A phenylalanine on a loop of interleukin-2 marks this site, in a hydrophobic patch bordered by glutamates and lysines. Against it lies a helical minibinder of 66 residues.

The target sequence: MYRMQLLSCIALTLAVLANSAPTSSSKRETQQQLKQLQMDLKLLLEGVNNNKNPKLSKILTFKINMPKKATELKHLQCLEEELKPLEEMLKNFLSKDIKELMSNINVTVLGLKGSETRFTCEYDNETETIVEFLNKWITFCQSIISTLT

The starting binder: NMSPQQLKRRIEFFAVYMKFLAKDMKEAAEAGEPGWKEEIKTLARLYKKASKTYISLNIALREALQ

Structure prediction before any mutation:
Amino acid sequence: MYRMQLLSCIALTLAVLANSAPTSSSKRETQQQLKQLQMDLKLLLEGVNNNKNPKLSKILTFKINMPKKATELKHLQCLEEELKPLEEMLKNFLSKDIKELMSNINVTVLGLKGSETRFTCEYDNETETIVEFLNKWITFCQSIISTLT
Amino acid sequence: NMSPQQLKRRIEFFAVYMKFLAKDMKEAAEAGEPGWKEEIKTLARLYKKASKTYISLNIALREALQ
């Protein structure tokens, strides 16, 4: 009996939230997700730097192309594109905790980059190491967080 | 579904990774340090995994270009 009234209230509440224009609540959620992403990237960087596996040391000399532009949330498409092959490559050298961390990063990136269709990430001929790659995206997170404050 | 440009980039990534693995296998065989055969078996397994991904990506690229 009260369950139908409660479901009706929940449905109405969800519809109002879905139809709302962007708010400070939406901006706060984005900021929180960016802080989570930044923390997870820092943890991944620590996991990579502190790893004792000699095979990983050789792989860390591996270079990847830099994105031409990394200044807005949509540019997280570039991070997603590079994380996928990195995860496949690194999964055999890192602990289960680090593999789970990379999966969480991917989920967070998907949520933050949005659903913009047709954005094509472009890359320079310039390359960076995996450590430089991670540091760049940590700095990116801080930059975007600062613009949201 | 990845675009042709995304597929080409990922193909190049795995091509370079496979080259690193092949180089490591060659170096392990040349050094001959204790355990080198087990190291080569590990590297060969990683190479085989990367090769399967590389092949799948090339098939996907061929299909995307049709």

The structures and binding effects are a model's educated guesses, computed rather than measured. Each round mutates the parent, the best design so far. Residues cited below 55 are the binder's, and the rest are the target's.

We begin on the binder's first helix with Arg10Lys, where arginine rests against the target's Lys84 and Pro85. Predicted affinity is sharply lowered. The variant finds no reliable placement, suggesting that positive charge alone cannot replace arginine's reach and shape.

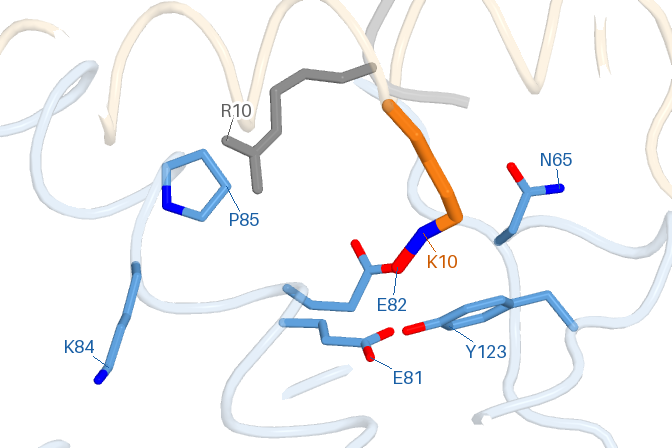
Arg10Lys, with the old side chain gray, the new one orange, and target residues including Lys84 and Pro85 blue. Each close-up shows one of several predicted models, with close polar atoms joined by dashes; the description keeps to bonds found in a majority of the models.

Arg9Lys and Phe20Val come together: Arg9 pairs with the target's Glu82 and touches Tyr123, while Phe20 meets Phe62. The computed verdict is strongly unfavorable. No convincing complex forms, and either shortened side chain could be responsible.

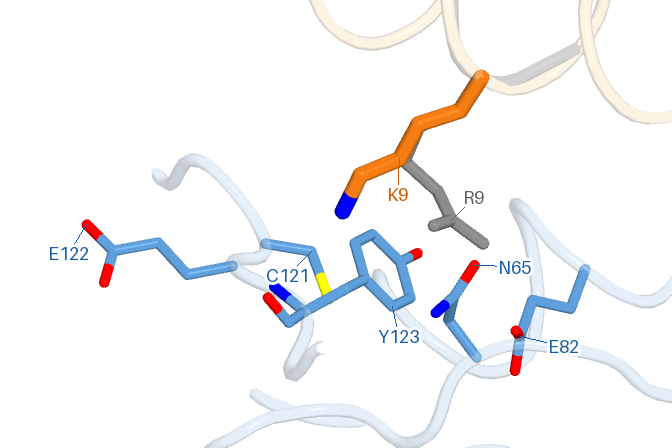
Arg9Lys overlaid on the parent's pose, near target Glu82 and Tyr123.

Phe13Ala replaces a ring nestled among the target's Phe62, Ile64, Pro85, Leu86 and Met89. Binding is expected to be greatly reduced. Docking becomes uncertain, probably because a methyl group leaves this hydrophobic hollow empty.

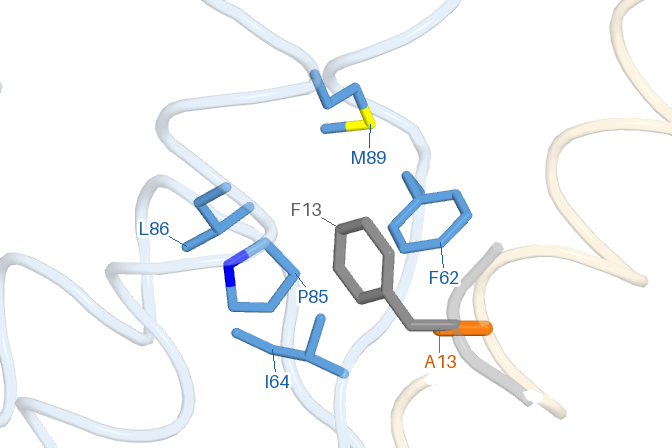
Phe13Ala overlaid on the parent's pose, among target Phe62, Ile64 and Met89.

Consider Phe13Leu, in that same hollow. Predicted affinity is neither raised nor lowered appreciably, so the parent stays. Leucine keeps every partner but Leu86, apparently supplying enough nonpolar bulk. Meanwhile Arg9 leaves Glu82 for the backbone of Asp124 and Asn125.

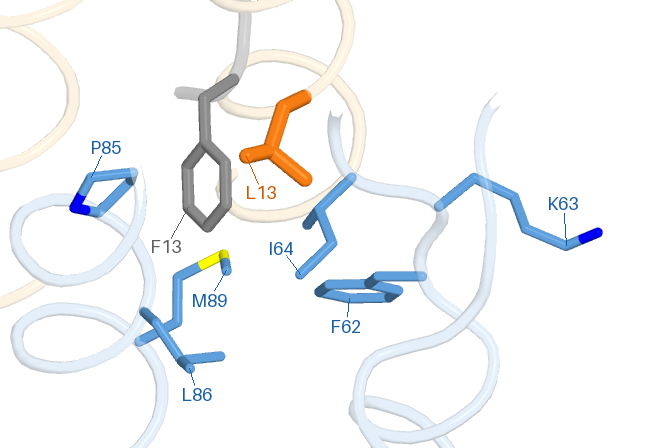
Phe13Leu with target Phe62, Ile64, Pro85, Leu86 and Met89.

Arg9Lys with Arg10Lys exchanges the arginines facing Glu82, Tyr123, Lys84 and Pro85. The modelled verdict is heavily unfavorable. Both charges survive, yet no dependable pose does, as with Arg10Lys alone.

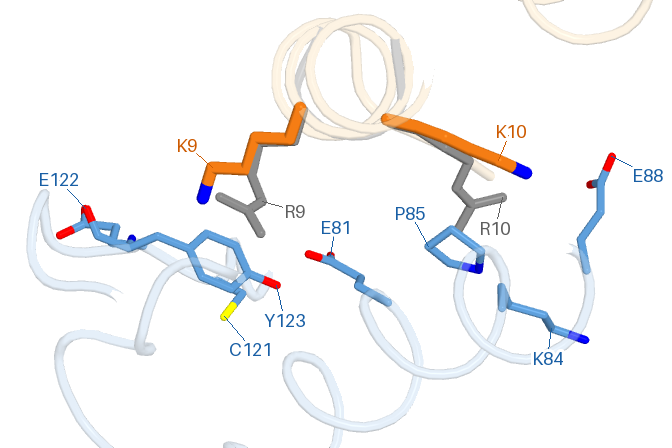
Arg9Lys and Arg10Lys overlaid on the parent's pose, near target Lys84, Pro85 and Tyr123.

Arg9Phe replaces Glu82's partner, while Lys49Asp, on the second helix, replaces a hydrogen bond donor to Asn92. With both applied, predicted binding is much reduced. The binder cannot be placed securely; losing positive charge beside the target's glutamates may contribute.

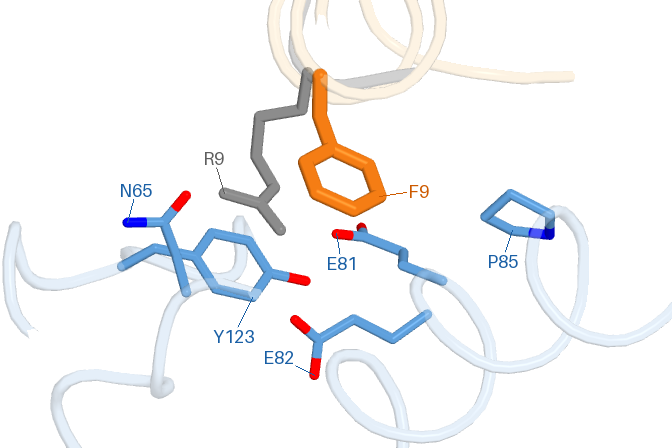
Arg9Phe overlaid on the parent's pose, near target Glu82 and Tyr123.

Take Asp24Ser, where the first helix forms a salt bridge to the target's Lys58. Predicted affinity is raised substantially, and this becomes the parent. Serine only grazes Lys58, but Phe20 gains Thr61 and Leu46 gains Ile59. Perhaps the smaller, neutral residue allows packing worth more than the ion pair.

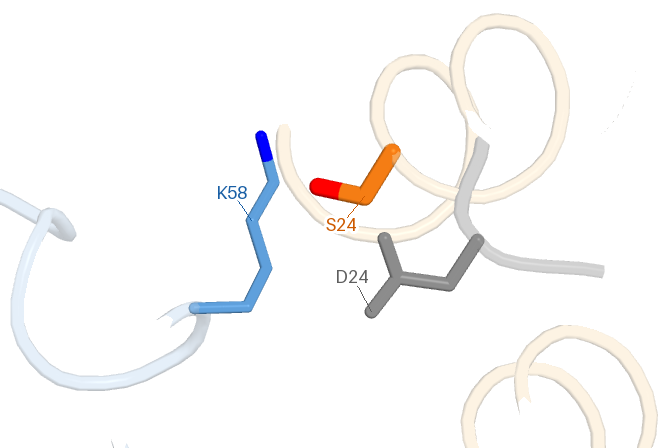
Asp24Ser beside target Lys58.

Looking at Arg9Asn, again at the contact with Glu82 and Tyr123, the predicted verdict is unfavorable. The binder shifts, with Asn9 hydrogen bonding to Asn65 and touching Thr127. That seemingly fails to repay the lost salt bridge and lost packing, including Phe20 against Thr61.

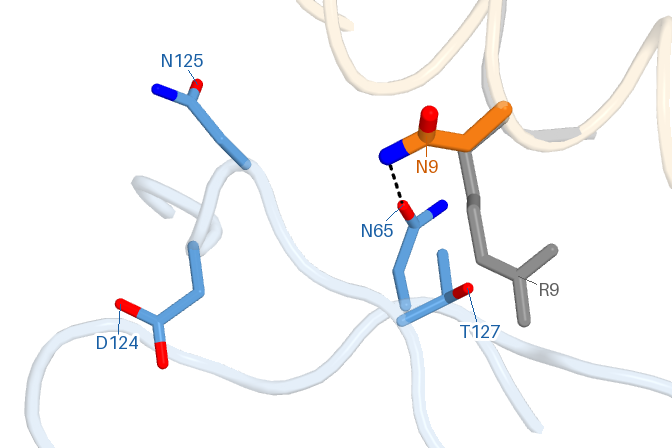
Arg9Asn near target Asn65 and Thr127, with the parent overlaid on the new pose.

Tyr17Lys changes a first-helix ring lying against Phe62 and Met89. Binding is expected to fall steeply. No trustworthy arrangement emerges, plausibly because burying a charge against those nonpolar side chains is costly.

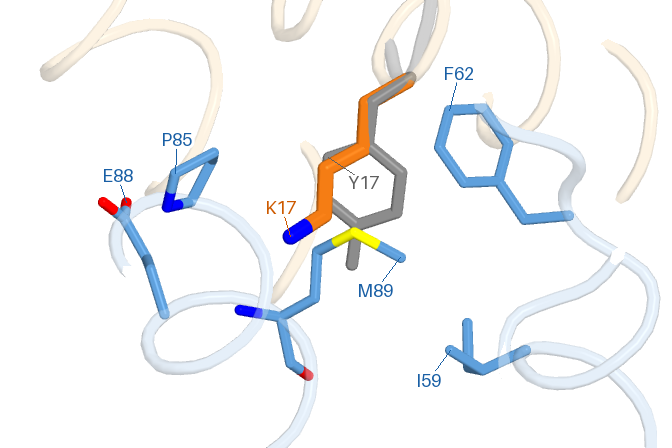
Tyr17Lys overlaid on the parent's pose, near target Phe62 and Met89.

Consider Glu27Tyr with Leu46Ala: the glutamate pairs with Lys58, and the second-helix leucine contacts Ile59 and Phe93. Modelled affinity is lowered. Tyr27 finds no lasting partner, Ala46 merely brushes Asn92, and the shifted binder loses Arg9's bridge to Glu82. Either mutation could account for the cost.

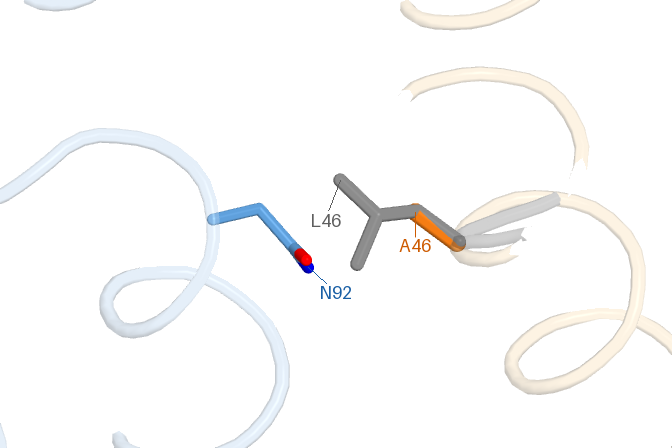
Leu46Ala beside target Asn92, with the parent overlaid on the new pose.

Phe20Tyr adds a hydroxyl to a ring surrounded by Lys58, Ile59, Thr61 and Phe62. The computed verdict is strongly unfavorable. Tyrosine hydrogen bonds to Thr61 and the Lys58 backbone, but the Ile59 contact and Glu27's salt bridge disappear. Satisfying the hydroxyl may pull the ring from a better seat.

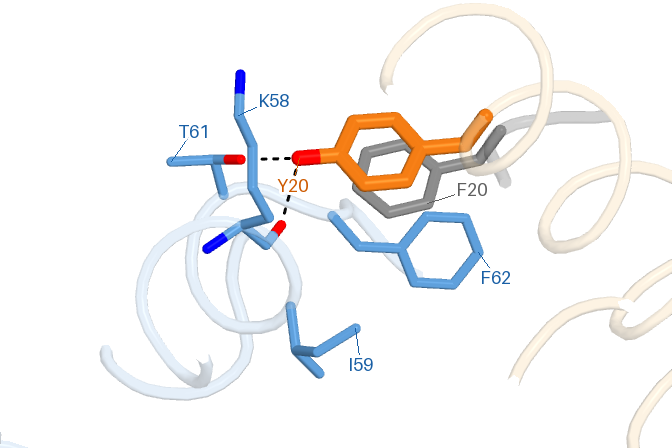
Phe20Tyr among target Lys58, Ile59, Thr61 and Phe62.

Arg9Asn now accompanies Tyr17Phe, altering the contacts with Glu82 and Tyr123 and with Phe62 and Met89, respectively. Predicted binding is reduced. The pose shifts, Asn9 reaches Asn65, and Phe17 adds Phe93 to its partners. The result resembles Arg9Asn alone, so the tyrosine hydroxyl may matter little.

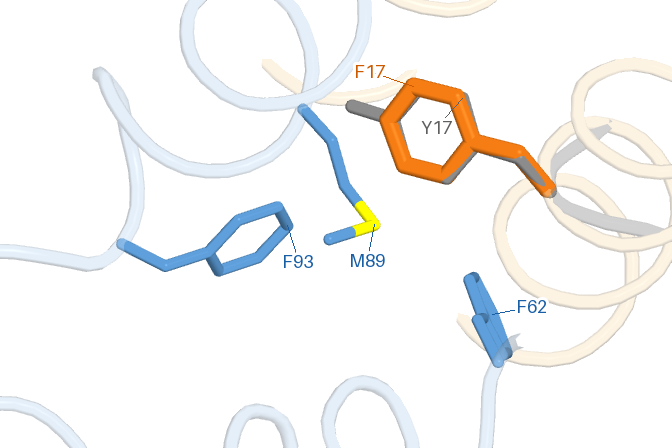
Tyr17Phe near target Phe62, Met89 and Phe93, with the parent overlaid on the new pose.

Take Arg9Ala with Phe13Tyr, changing Glu82's partner and the ring among Phe62, Ile64, Pro85 and Met89. Expected affinity is sharply lowered. With no credible pose, we cannot separate the missing salt bridge from the possible cost of burying a hydroxyl.

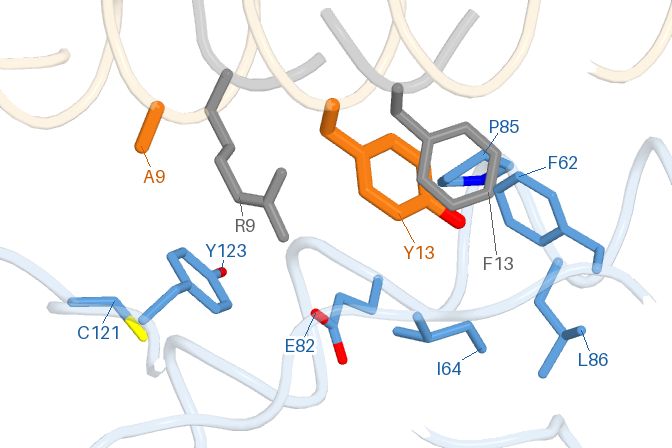
Phe13Tyr and Arg9Ala with target Phe62, Ile64, Glu82 and Tyr123.

Looking at Arg9Asn with Phe13Leu, at the same salt bridge and hollow, the predicted verdict is favorable, and both carry forward. In a shifted pose, Asn9 meets Asn65 and Thr127, while Leu13 holds Phe62, Ile64 and Met89. Arg10 takes over the bridge to Glu82, and Phe20 gains Lys55. Asparagine alone ranked worse and leucine was neutral in an earlier parent, so they appear to cooperate, perhaps because leucine suits the shifted helix.

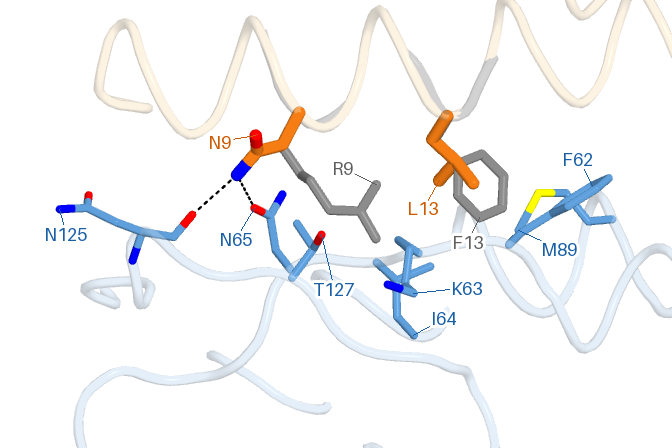
Phe13Leu and Arg9Asn near target Phe62, Ile64, Asn65 and Thr127, with the previous parent overlaid on the new pose.

Arg10Tyr replaces the arginine now pairing with Glu82 and resting on Pro85. Modelled binding is greatly reduced. Tyrosine retains both neighbors and hydrogen bonds to Glu82, but a neutral donor is probably a poor substitute for the ion pair.

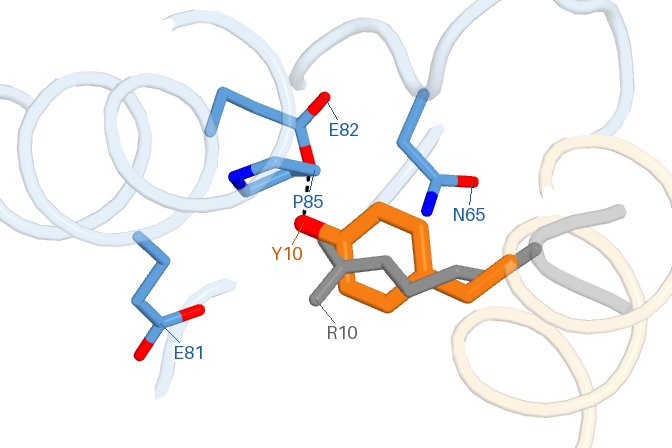
Arg10Tyr beside target Glu82 and Pro85.

Consider Asn9Gly with Tyr17Arg, where asparagine meets Asn65 and Thr127 and tyrosine covers Phe62 and Met89. Predicted affinity is far lower. The complex is unresolved; glycine may loosen the helix, and arginine again brings charge to a nonpolar surface.

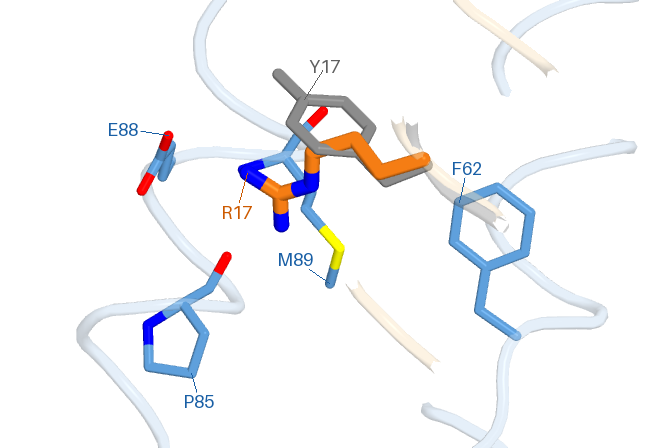
Tyr17Arg overlaid on the parent's pose, near target Phe62 and Met89.

For Lys49Arg, whose lysine now leans on Glu88, the computed verdict is about neutral, and the parent keeps lysine. Arginine forms a salt bridge to Glu88 but approaches Lys91, so attraction and repulsion may cancel.

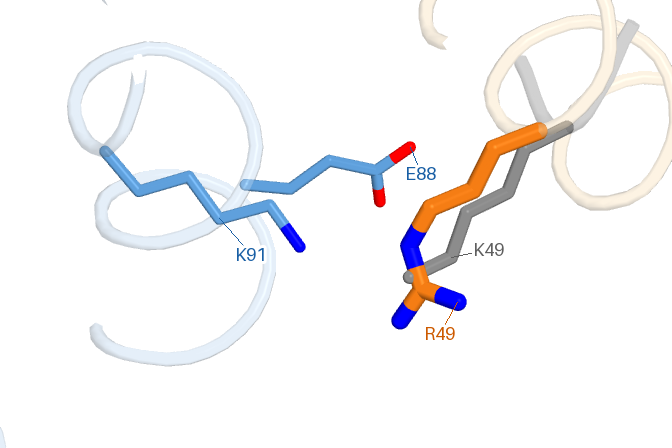
Lys49Arg with target Glu88 and Lys91.

Phe14Tyr extends a first-helix ring touching Pro85 and Glu88. Binding is predicted to be enhanced, and the mutation is kept. Tyrosine preserves those contacts, adds Met89 and hydrogen bonds to Glu88. Here the hydroxyl seems to find a partner without sacrificing packing.

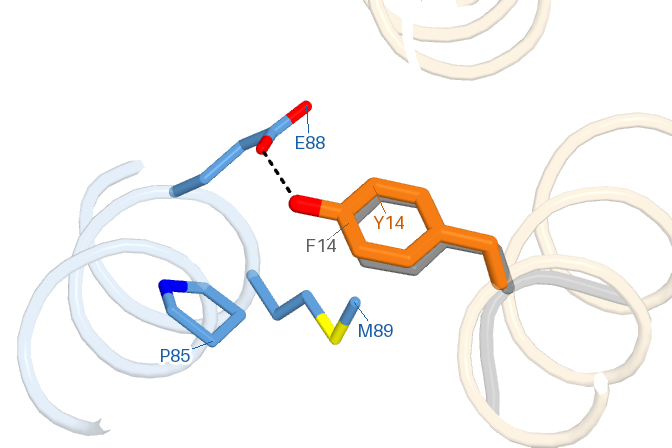
Phe14Tyr with target Pro85, Glu88 and Met89.

Take Tyr17Gln with Leu46Asn: the tyrosine touches Phe62, Glu88 and Met89, and the leucine touches Asn92. Computed affinity is lowered severely. No clear binding mode remains, possibly because two amides offer too little nonpolar surface, though their shares cannot be separated.

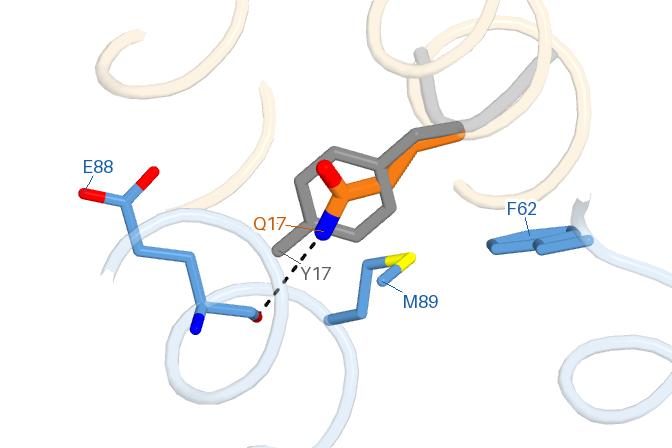
Tyr17Gln near target Phe62, Glu88 and Met89.

The best design carries Arg9Asn, Phe13Leu, Phe14Tyr and Asp24Ser. It ranks far above the start, with a confidently predicted interface.

Its sequence: NMSPQQLKNRIELYAVYMKFLAKSMKEAAEAGEPGWKEEIKTLARLYKKASKTYISLNIALREALQ

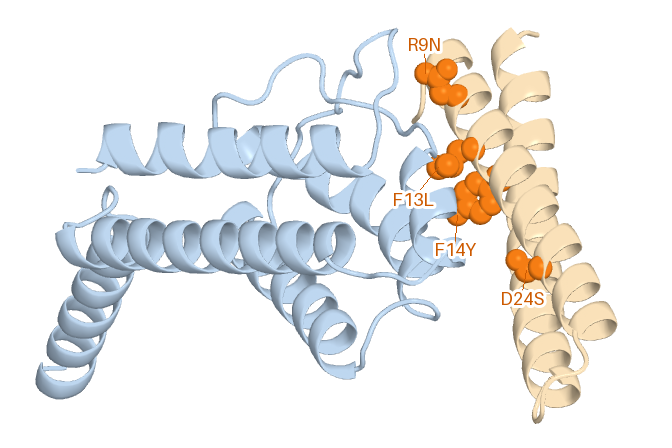
The whole complex, with the target pale blue, the binder pale orange, and side chains differing from the start as orange spheres.

The predictions favor a hydrophobic face on the first helix, with Leu13, Val16, Tyr17 and Phe20 gathered around the target's Phe62. Position 13 needs nonpolar bulk, 17 an aromatic ring, and 20 does best as phenylalanine. Around them, the models prefer Arg10 for the target's Glu82, Tyr14 for Glu88, and a small, neutral Ser24. Asn9 suits the target's Asn65, but helped only alongside Leu13. On the second helix, Leu46 is worth retaining, while 49 accepts lysine or arginine. Avoid emptying the hollow at 13, putting positive charge at 17, adding a hydroxyl at 20, or replacing Arg10, even with lysine.